Student: The target is a toxin with this sequence: MKYRLRRQAESDLVEIWNYTAVRWGMSQAERYVGQVLYMLDMLGGNPRLGSSASEVRSGYRKKAVGSHIIFYREDDGVIDVVRILHQRMDLQHHLNS

The starting nanobody, numbered sequentially along its chain, is: QVQLVETGGGLVQAGGSLRLSCAASGNTEDELMMGWYRQAPGKQRELVAAISSSGRTRYADSVQGRFTISRDNAKNAVYLQMNSLTPEDTAVYFCNAMDLGEHPPSPFPKYWGQGTQVTVSS

Predicted complex (target, then binder):
């Protein structure tokens, strides 16, 4: 197992599905969410693919995929995915809660 | 394994209302994201409404303001109140659930009911 999603990140991923599906249909939602899941697998295999996000919180890393940013940290050899937020969201508000 | 049963479909005149119900049974200990999809003849299945375990809702533009999704967590049930129906709402309506407790997570629609027919006559 290469990564684990926090409960909030799981909810983020489902919301990405729902938003994309109502706006652009199921086929686009499948493709887009698939891209996010693929990136999570890649980060699990190489956590350094992302960049530092210490400006938000010490120890965090980030990686863009599509219109979203995956926020994560490495914890005991496993990627701990904190949030998956739209790039235009108020990142300090959503990450500090 | 989760099983979904839809009820409440039928024939209604334009301008009328229907209320659809969907009950989930089986392995429901994990939180479920539930929603309603529909498929009209000759069209692709589309998401109509979704509701999170915390009650946050999302609607397709074509039904916003006319349809209301709600849930009863104690019964693992979701409902779709459909008002101001038009012939364009004629479709088979499917209840759907996603299991948030799976690892690795699968945010794709996983469990489907058999569907219930809604027919709106002019």

Where do they meet?

Tutor: Mostly on the toxin's helices, beside a short strand. The nanobody's CDR2 reaches target Glu15, its framework covers Ala21, Val22 and Met26, and CDR3 lies across Leu5, Trp17 and Leu37. All structures and binding outcomes here are computational predictions, not measured results. Each mutant is compared with the reference, the best nanobody so far.

Student: Nanobody Arg56 and Arg58 both form salt bridges with target Glu15, and Arg58 also lies against Asn18 and Tyr19. What about Arg56 to Gln with Arg58 to Tyr?

Tutor: That mutant is expected to be a weaker binder. It has no reliable pose, but removing both positive partners of Glu15 may be the cost.

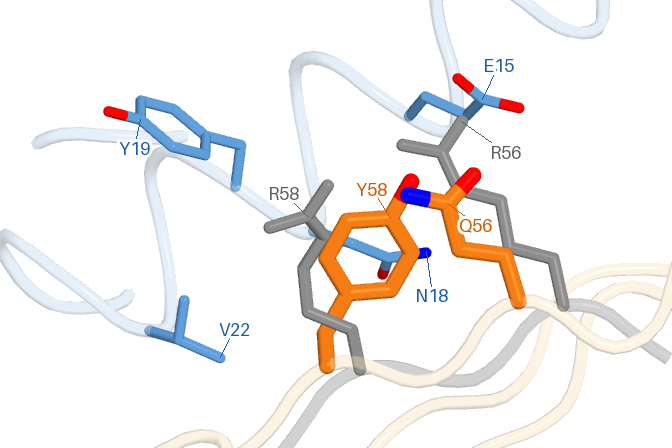
Arg56 to Gln and Arg58 to Tyr near Glu15, Asn18 and Tyr19, with old side chains gray, new ones orange and target residues blue. In every panel, a dashed line is a polar contact in that particular model; the discussion ignores those that don't recur across predictions.

Student: In CDR3, Met98 rests on target Trp17 and Pro104 grazes Tyr3. Suppose Met98 goes to Leu and Pro104 to Arg?

Tutor: The modelled interface is about as good, so the reference stays. Leu98 still covers Trp17, while Arg104 hydrogen-bonds to Tyr3, touches Leu37 and pairs with Asp41. The pose shifts and loses contacts with target Leu5 and Tyr19, perhaps cancelling the gains.

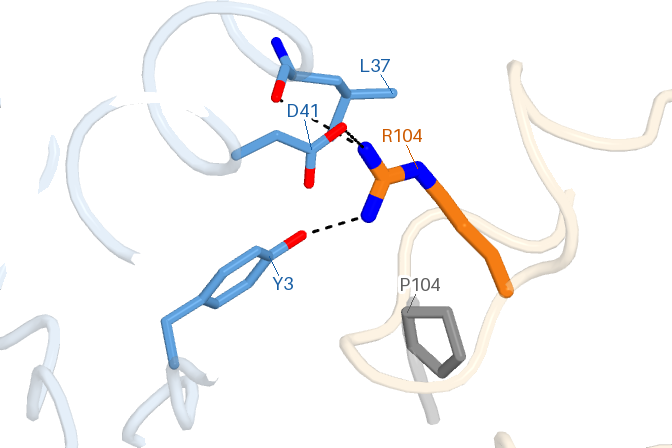
Pro104 to Arg, with target Tyr3, Leu37 and Asp41.

Student: Ala50 in CDR2 skims target Asn18, and Pro107 in CDR3 sits against Leu13 and Leu37. Ala50 to Tyr with Pro107 to Val?

Tutor: The calculation strongly disfavors it and leaves the pose uncertain. Tyrosine may crowd the helix, or the loop may need proline's rigidity.

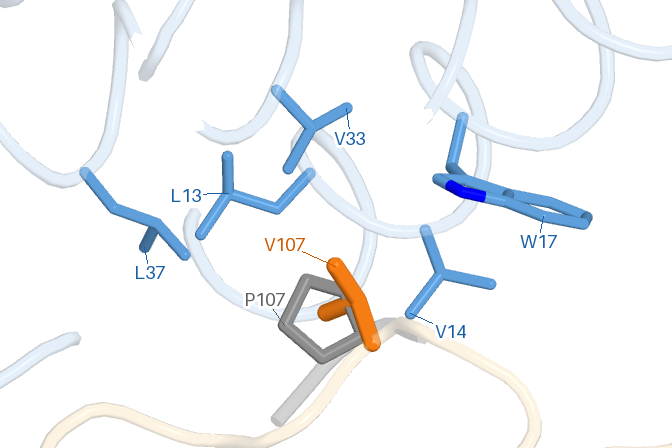
Pro107 to Val, with target Leu13, Trp17 and Leu37.

Student: And Arg56 to Tyr with Pro107 to Asp, at the Glu15 salt bridge and those target leucines?

Tutor: A much weaker binder is expected, with no dependable pose. Plausibly, it gives up a charge pair while putting a carboxylate against a greasy patch.

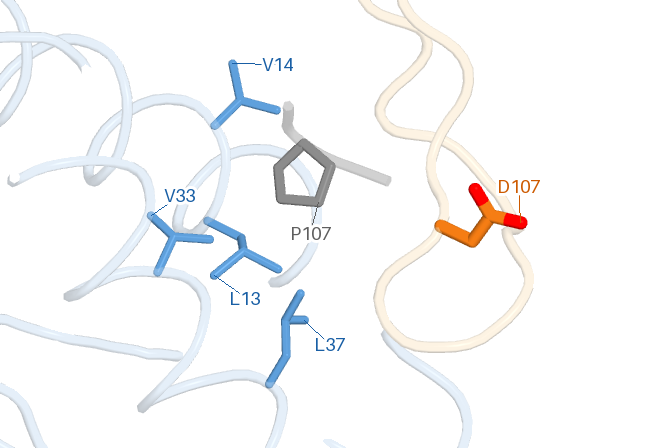
Pro107 to Asp on the earlier pose, with target Leu13 and Leu37.

Student: What of Arg58 to Asn, beside target Glu15, with Met98 to Ser, on Trp17?

Tutor: The modelled interface deteriorates. Asn58 hydrogen-bonds to Glu15 and keeps Asn18, but misses Tyr19. Ser98 has no lasting contact, and nanobody Pro107 leaves Leu37. Both replacements probably cover too little surface.

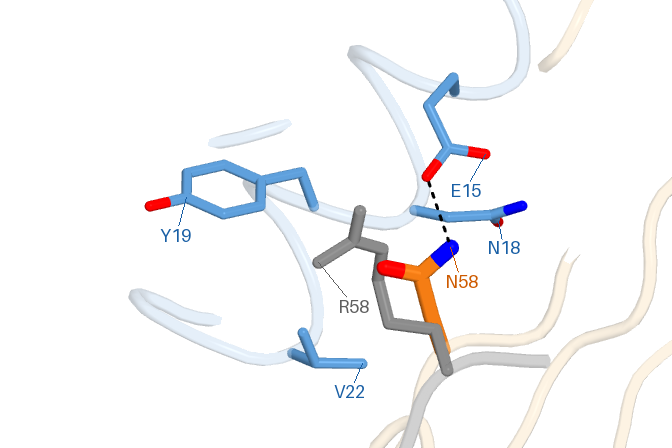
Arg58 to Asn, with target Glu15, Asn18 and Tyr19.

Student: Met98 and Pro109 both touch target Trp17. How about Met98 to Ile and Pro109 to Trp?

Tutor: This pair is heavily disfavored by the calculation. No trustworthy pose emerges, though a branched residue and a bulky ring might fit poorly around Trp17.

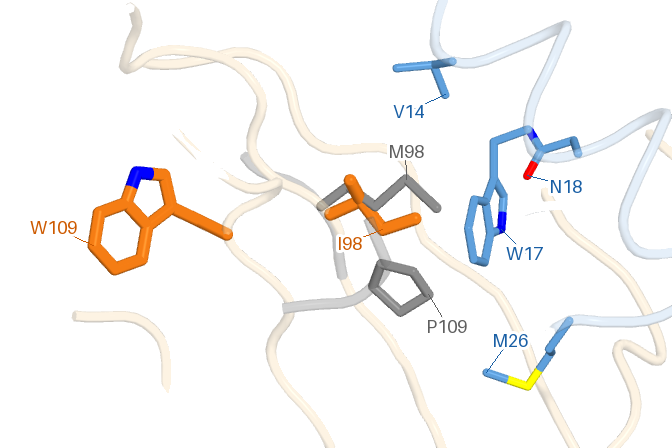
Met98 to Ile and Pro109 to Trp on the earlier pose, around target Trp17.

Student: Phe108 in CDR3 contacts target Trp17, Glu30, Val33 and Leu37. Take Phe108 to Ile with Arg58 to Phe, at the Glu15 bridge.

Tutor: Predicted binding is weaker, and the pose is unresolved. In this reference, a lost bridge and a smaller hydrophobic side chain may go uncompensated.

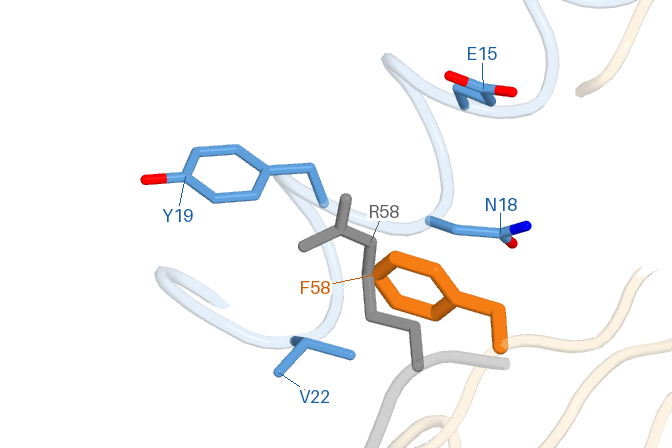
Arg58 to Phe, with target Glu15, Asn18, Tyr19 and Val22.

Student: What about Ala50 to Met, next to target Asn18, and Arg56 to Gly, at Glu15?

Tutor: The modelled interface deteriorates sharply, with no clear placement. Both larger residues at 50 come paired with other mutations, so crowding remains a guess.

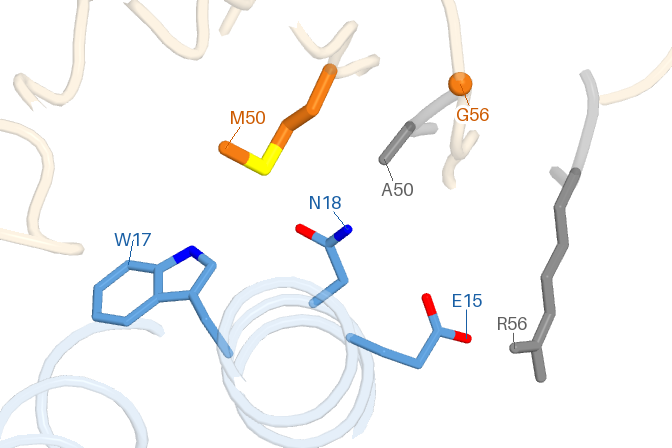
Ala50 to Met and Arg56 to Gly, with target Glu15, Trp17 and Asn18.

Student: Leu100 in CDR3 leans on target Val14. Leu100 to Ala, with Arg58 to Lys at Glu15?

Tutor: This is expected to be a weaker binder. Lysine keeps the charge, but alanine offers Val14 little hydrophobic surface. Without a credible pose, that explanation is tentative.

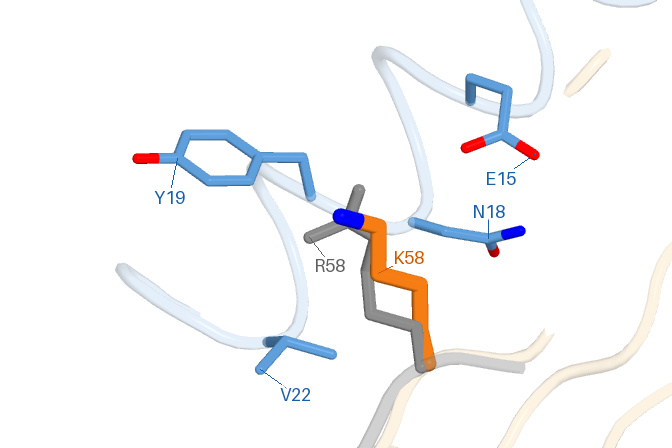
Arg58 to Lys, with target Glu15, Asn18 and Tyr19.

Student: In CDR3, Glu102 has no stable contact and Pro105 touches target Leu5. What do Glu102 to Pro and Pro105 to Ser do?

Tutor: The modelled interface improves, making this the reference. The pose shifts, and Pro102 forms a backbone hydrogen bond with Leu5. Ser105 only brushes Leu37, while nanobody His103 and Pro104 settle on Tyr3 and Leu5, and Pro107 leaves Leu13 and Leu37. Moving the proline may shape the loop to meet the target's strand.

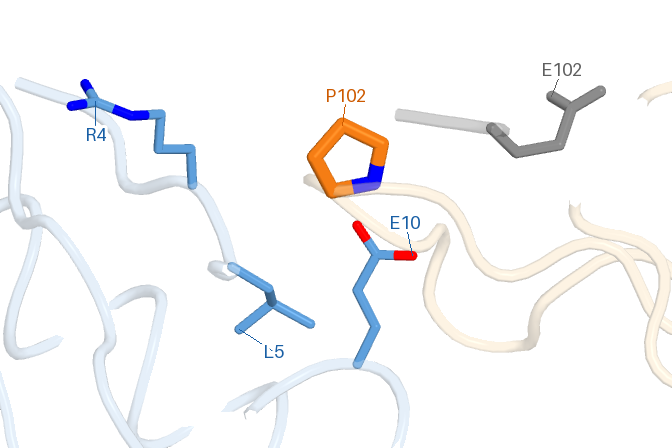
Glu102 to Pro, with the old binder laid onto the new pose, beside target Arg4 and Leu5.

Student: Pro104 now touches target Tyr3, Leu5 and Leu37, and Phe108 touches Trp17. Pro104 to Tyr with Phe108 to Val?

Tutor: The calculation disfavors that by a wide margin and cannot settle on a pose. Tyrosine may disturb the repositioned loop, or valine may be too short.

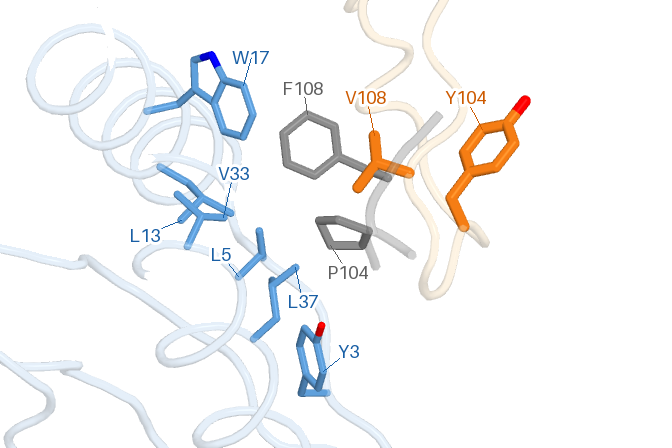
Pro104 to Tyr and Phe108 to Val on the earlier pose, with target Tyr3, Leu5, Trp17 and Leu37.

Student: Tyr59 in CDR2 grazes target Val22, while Lys110 in CDR3 lies on Trp17 and pairs with Glu30. Tyr59 to Met and Lys110 to Ile?

Tutor: This is expected to be a far weaker binder. The pose is doubtful, but isoleucine cannot supply a charge for Glu30, which may matter.

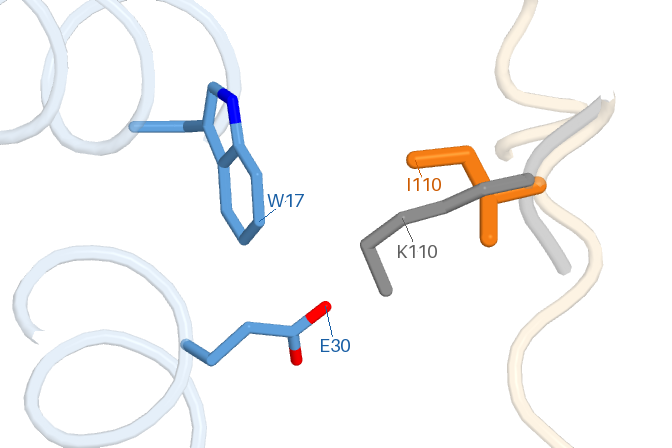
Lys110 to Ile on the earlier pose, with target Trp17 and Glu30.

Student: In CDR1, Leu32 makes no consistent contact and Met33 rests on target Val14. What about Leu32 to Asp and Met33 to Ser?

Tutor: It is strongly favored by the calculation and becomes the reference. Asp32 forms a salt bridge with Arg7 and touches Val14, despite the like charge of nearby Glu10. Ser33 lightly meets Val14 and Asn18. Nanobody Ala50 and Pro109 gain contact with Asn18 and Trp17, though Lys110 loses its bridge. The new charge pair or the smaller residue at 33 could help seat the helix.

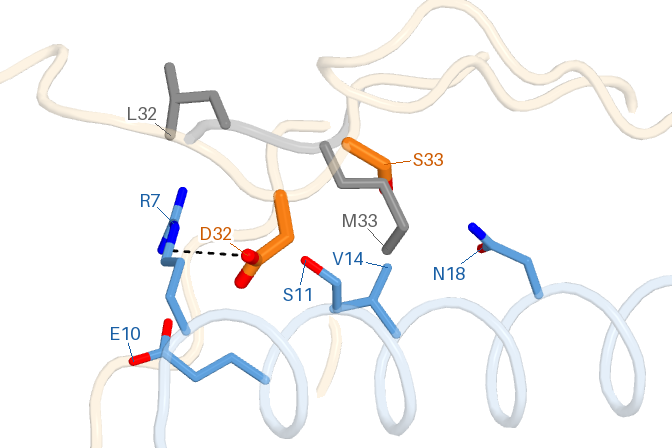
Leu32 to Asp and Met33 to Ser, with the old binder laid onto the new pose, near target Arg7, Glu10 and Val14.

Student: Arg58 now spans target Glu15, Asn18, Tyr19 and Val22, and Tyr59 still skims Val22. Arg58 to Val with Tyr59 to His?

Tutor: Predicted binding is essentially unchanged, so the reference stands. Val58 keeps Asn18 and Val22, and His59 stays marginal. Nanobody Ser52 and Ser54 now hydrogen-bond to Glu15, apparently standing in for the arginine.

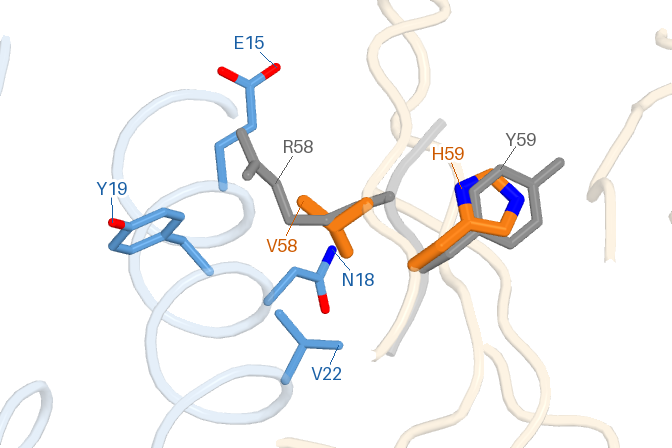
Arg58 to Val and Tyr59 to His, with target Glu15, Asn18 and Val22.

Student: Phe108 covers target Trp17, Val33 and Leu37, and Pro109 touches Trp17. Phe108 to Asp and Pro109 to Met?

Tutor: The modelled interface deteriorates badly, leaving no convincing pose. Burying a charge in that hydrophobic patch is probably costly, and losing proline may loosen the loop.

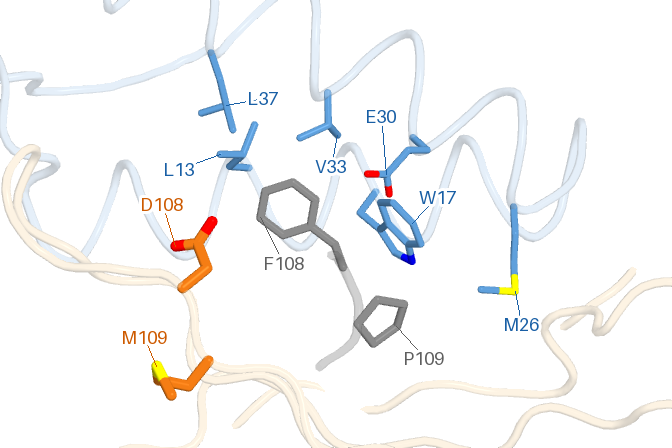
Phe108 to Asp and Pro109 to Met on the earlier pose, with target Trp17, Val33 and Leu37.

Student: Gly101 brushes target Leu5 and Glu10, while Pro102 touches Arg4 and bonds to the Leu5 backbone. Gly101 to Asp with Pro102 to Leu?

Tutor: The calculation disfavors it. Asp101 finds no steady partner. Leu102 touches Met1 and Leu5, but the backbone bond goes, and nanobody His103 leaves Met1 and Tyr3. The loop's shape seems to matter more than added bulk.

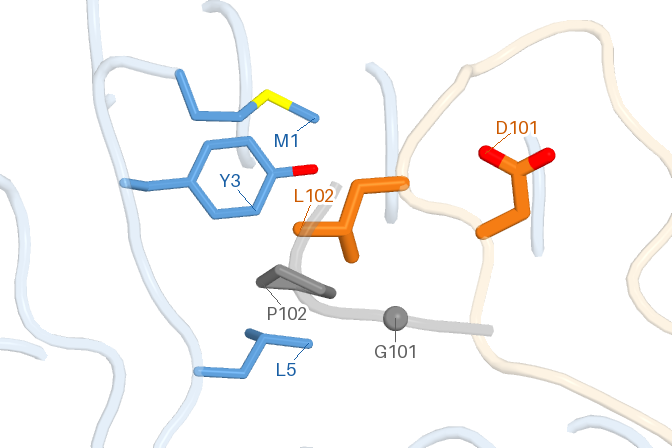
Gly101 to Asp and Pro102 to Leu, with the old binder laid onto the new pose, near target Met1, Tyr3 and Leu5.

Student: And Arg58 to Phe with Phe108 to Ile on this reference, where they contact the target's Glu15 stretch and Trp17 patch?

Tutor: Now it is expected to be a stronger binder, and it becomes the reference. Phe58 lies across Glu15, Asn18, Tyr19 and Val22, while nanobody Ser52 and Ser54 hydrogen-bond to Glu15. Ile108 keeps only Val33. This pair is disfavored in the starting design, so the intervening CDR1 and CDR3 mutations presumably change how it fits.

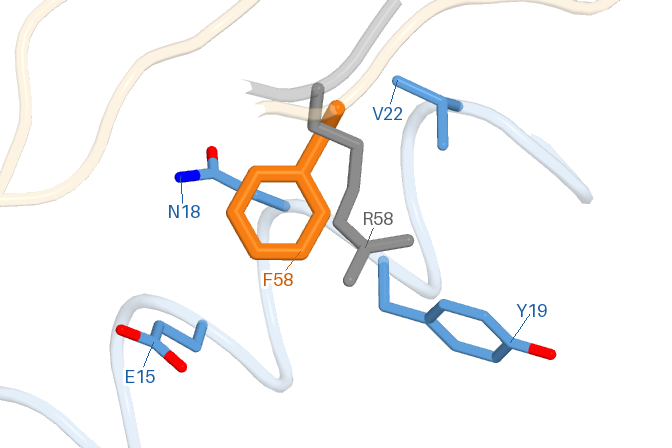
Arg58 to Phe, with target Glu15, Asn18, Tyr19 and Val22.

Student: What about Phe58 to Arg, on that same stretch, with Lys110 to Phe, where lysine again touches target Trp17 and pairs with Glu30?

Tutor: The modelled interface deteriorates greatly. Arg58 regains its Glu15 bridge, but both serine hydrogen bonds disappear. Phe110 keeps Trp17 and loses Glu30. Either mutation could be responsible.

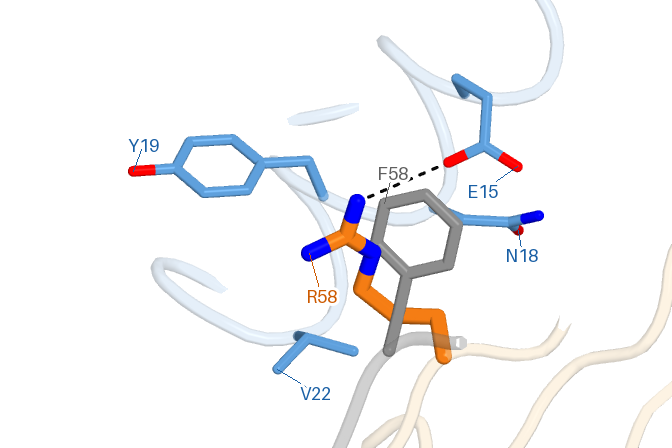
Phe58 to Arg, with target Glu15, Asn18, Tyr19 and Val22.

Student: Which design comes out best overall?

Tutor: The one carrying Leu32 to Asp, Met33 to Ser, Arg58 to Phe, Glu102 to Pro, Pro105 to Ser and Phe108 to Ile. It has a confidently modelled interface and is expected to be a much stronger binder than the start: QVQLVETGGGLVQAGGSLRLSCAASGNTEDEDSMGWYRQAPGKQRELVAAISSSGRTFYADSVQGRFTISRDNAKNAVYLQMNSLTPEDTAVYFCNAMDLGPHPSSPIPKYWGQGTQVTVSS

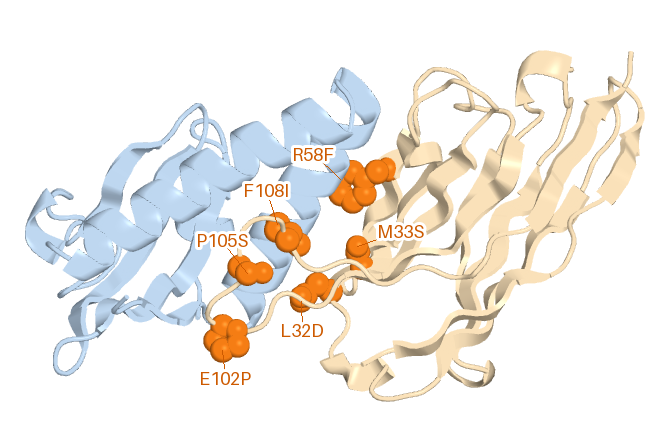
The final complex, with target pale blue, nanobody pale orange and mutated side chains as orange spheres.

Student: So what does this target want?

Tutor: The predictions favor a CDR3 shaped to meet the target's strand, with Pro102 bonding to the Leu5 backbone. They favor hydrophobic residues at nanobody 98, 100 and 108 against target Leu13, Val14, Trp17 and Val33, with framework covering Ala21, Val22 and Met26. Target Glu15 takes polar partners in Ser52, Ser54 and Arg56, alongside Phe58 lying on the helix, and Glu30 pairs with Lys110. In CDR1, Asp32 and Ser33 are favored together, although the bridge to target Arg7 is absent from the final model.

They disfavor mutants with aspartate at 107 or 108, bulk at 50, or replacements for Arg56, Pro109 or Lys110. Every mutation comes paired, so individual roles are inferences, and the same pair can fare differently in a different reference.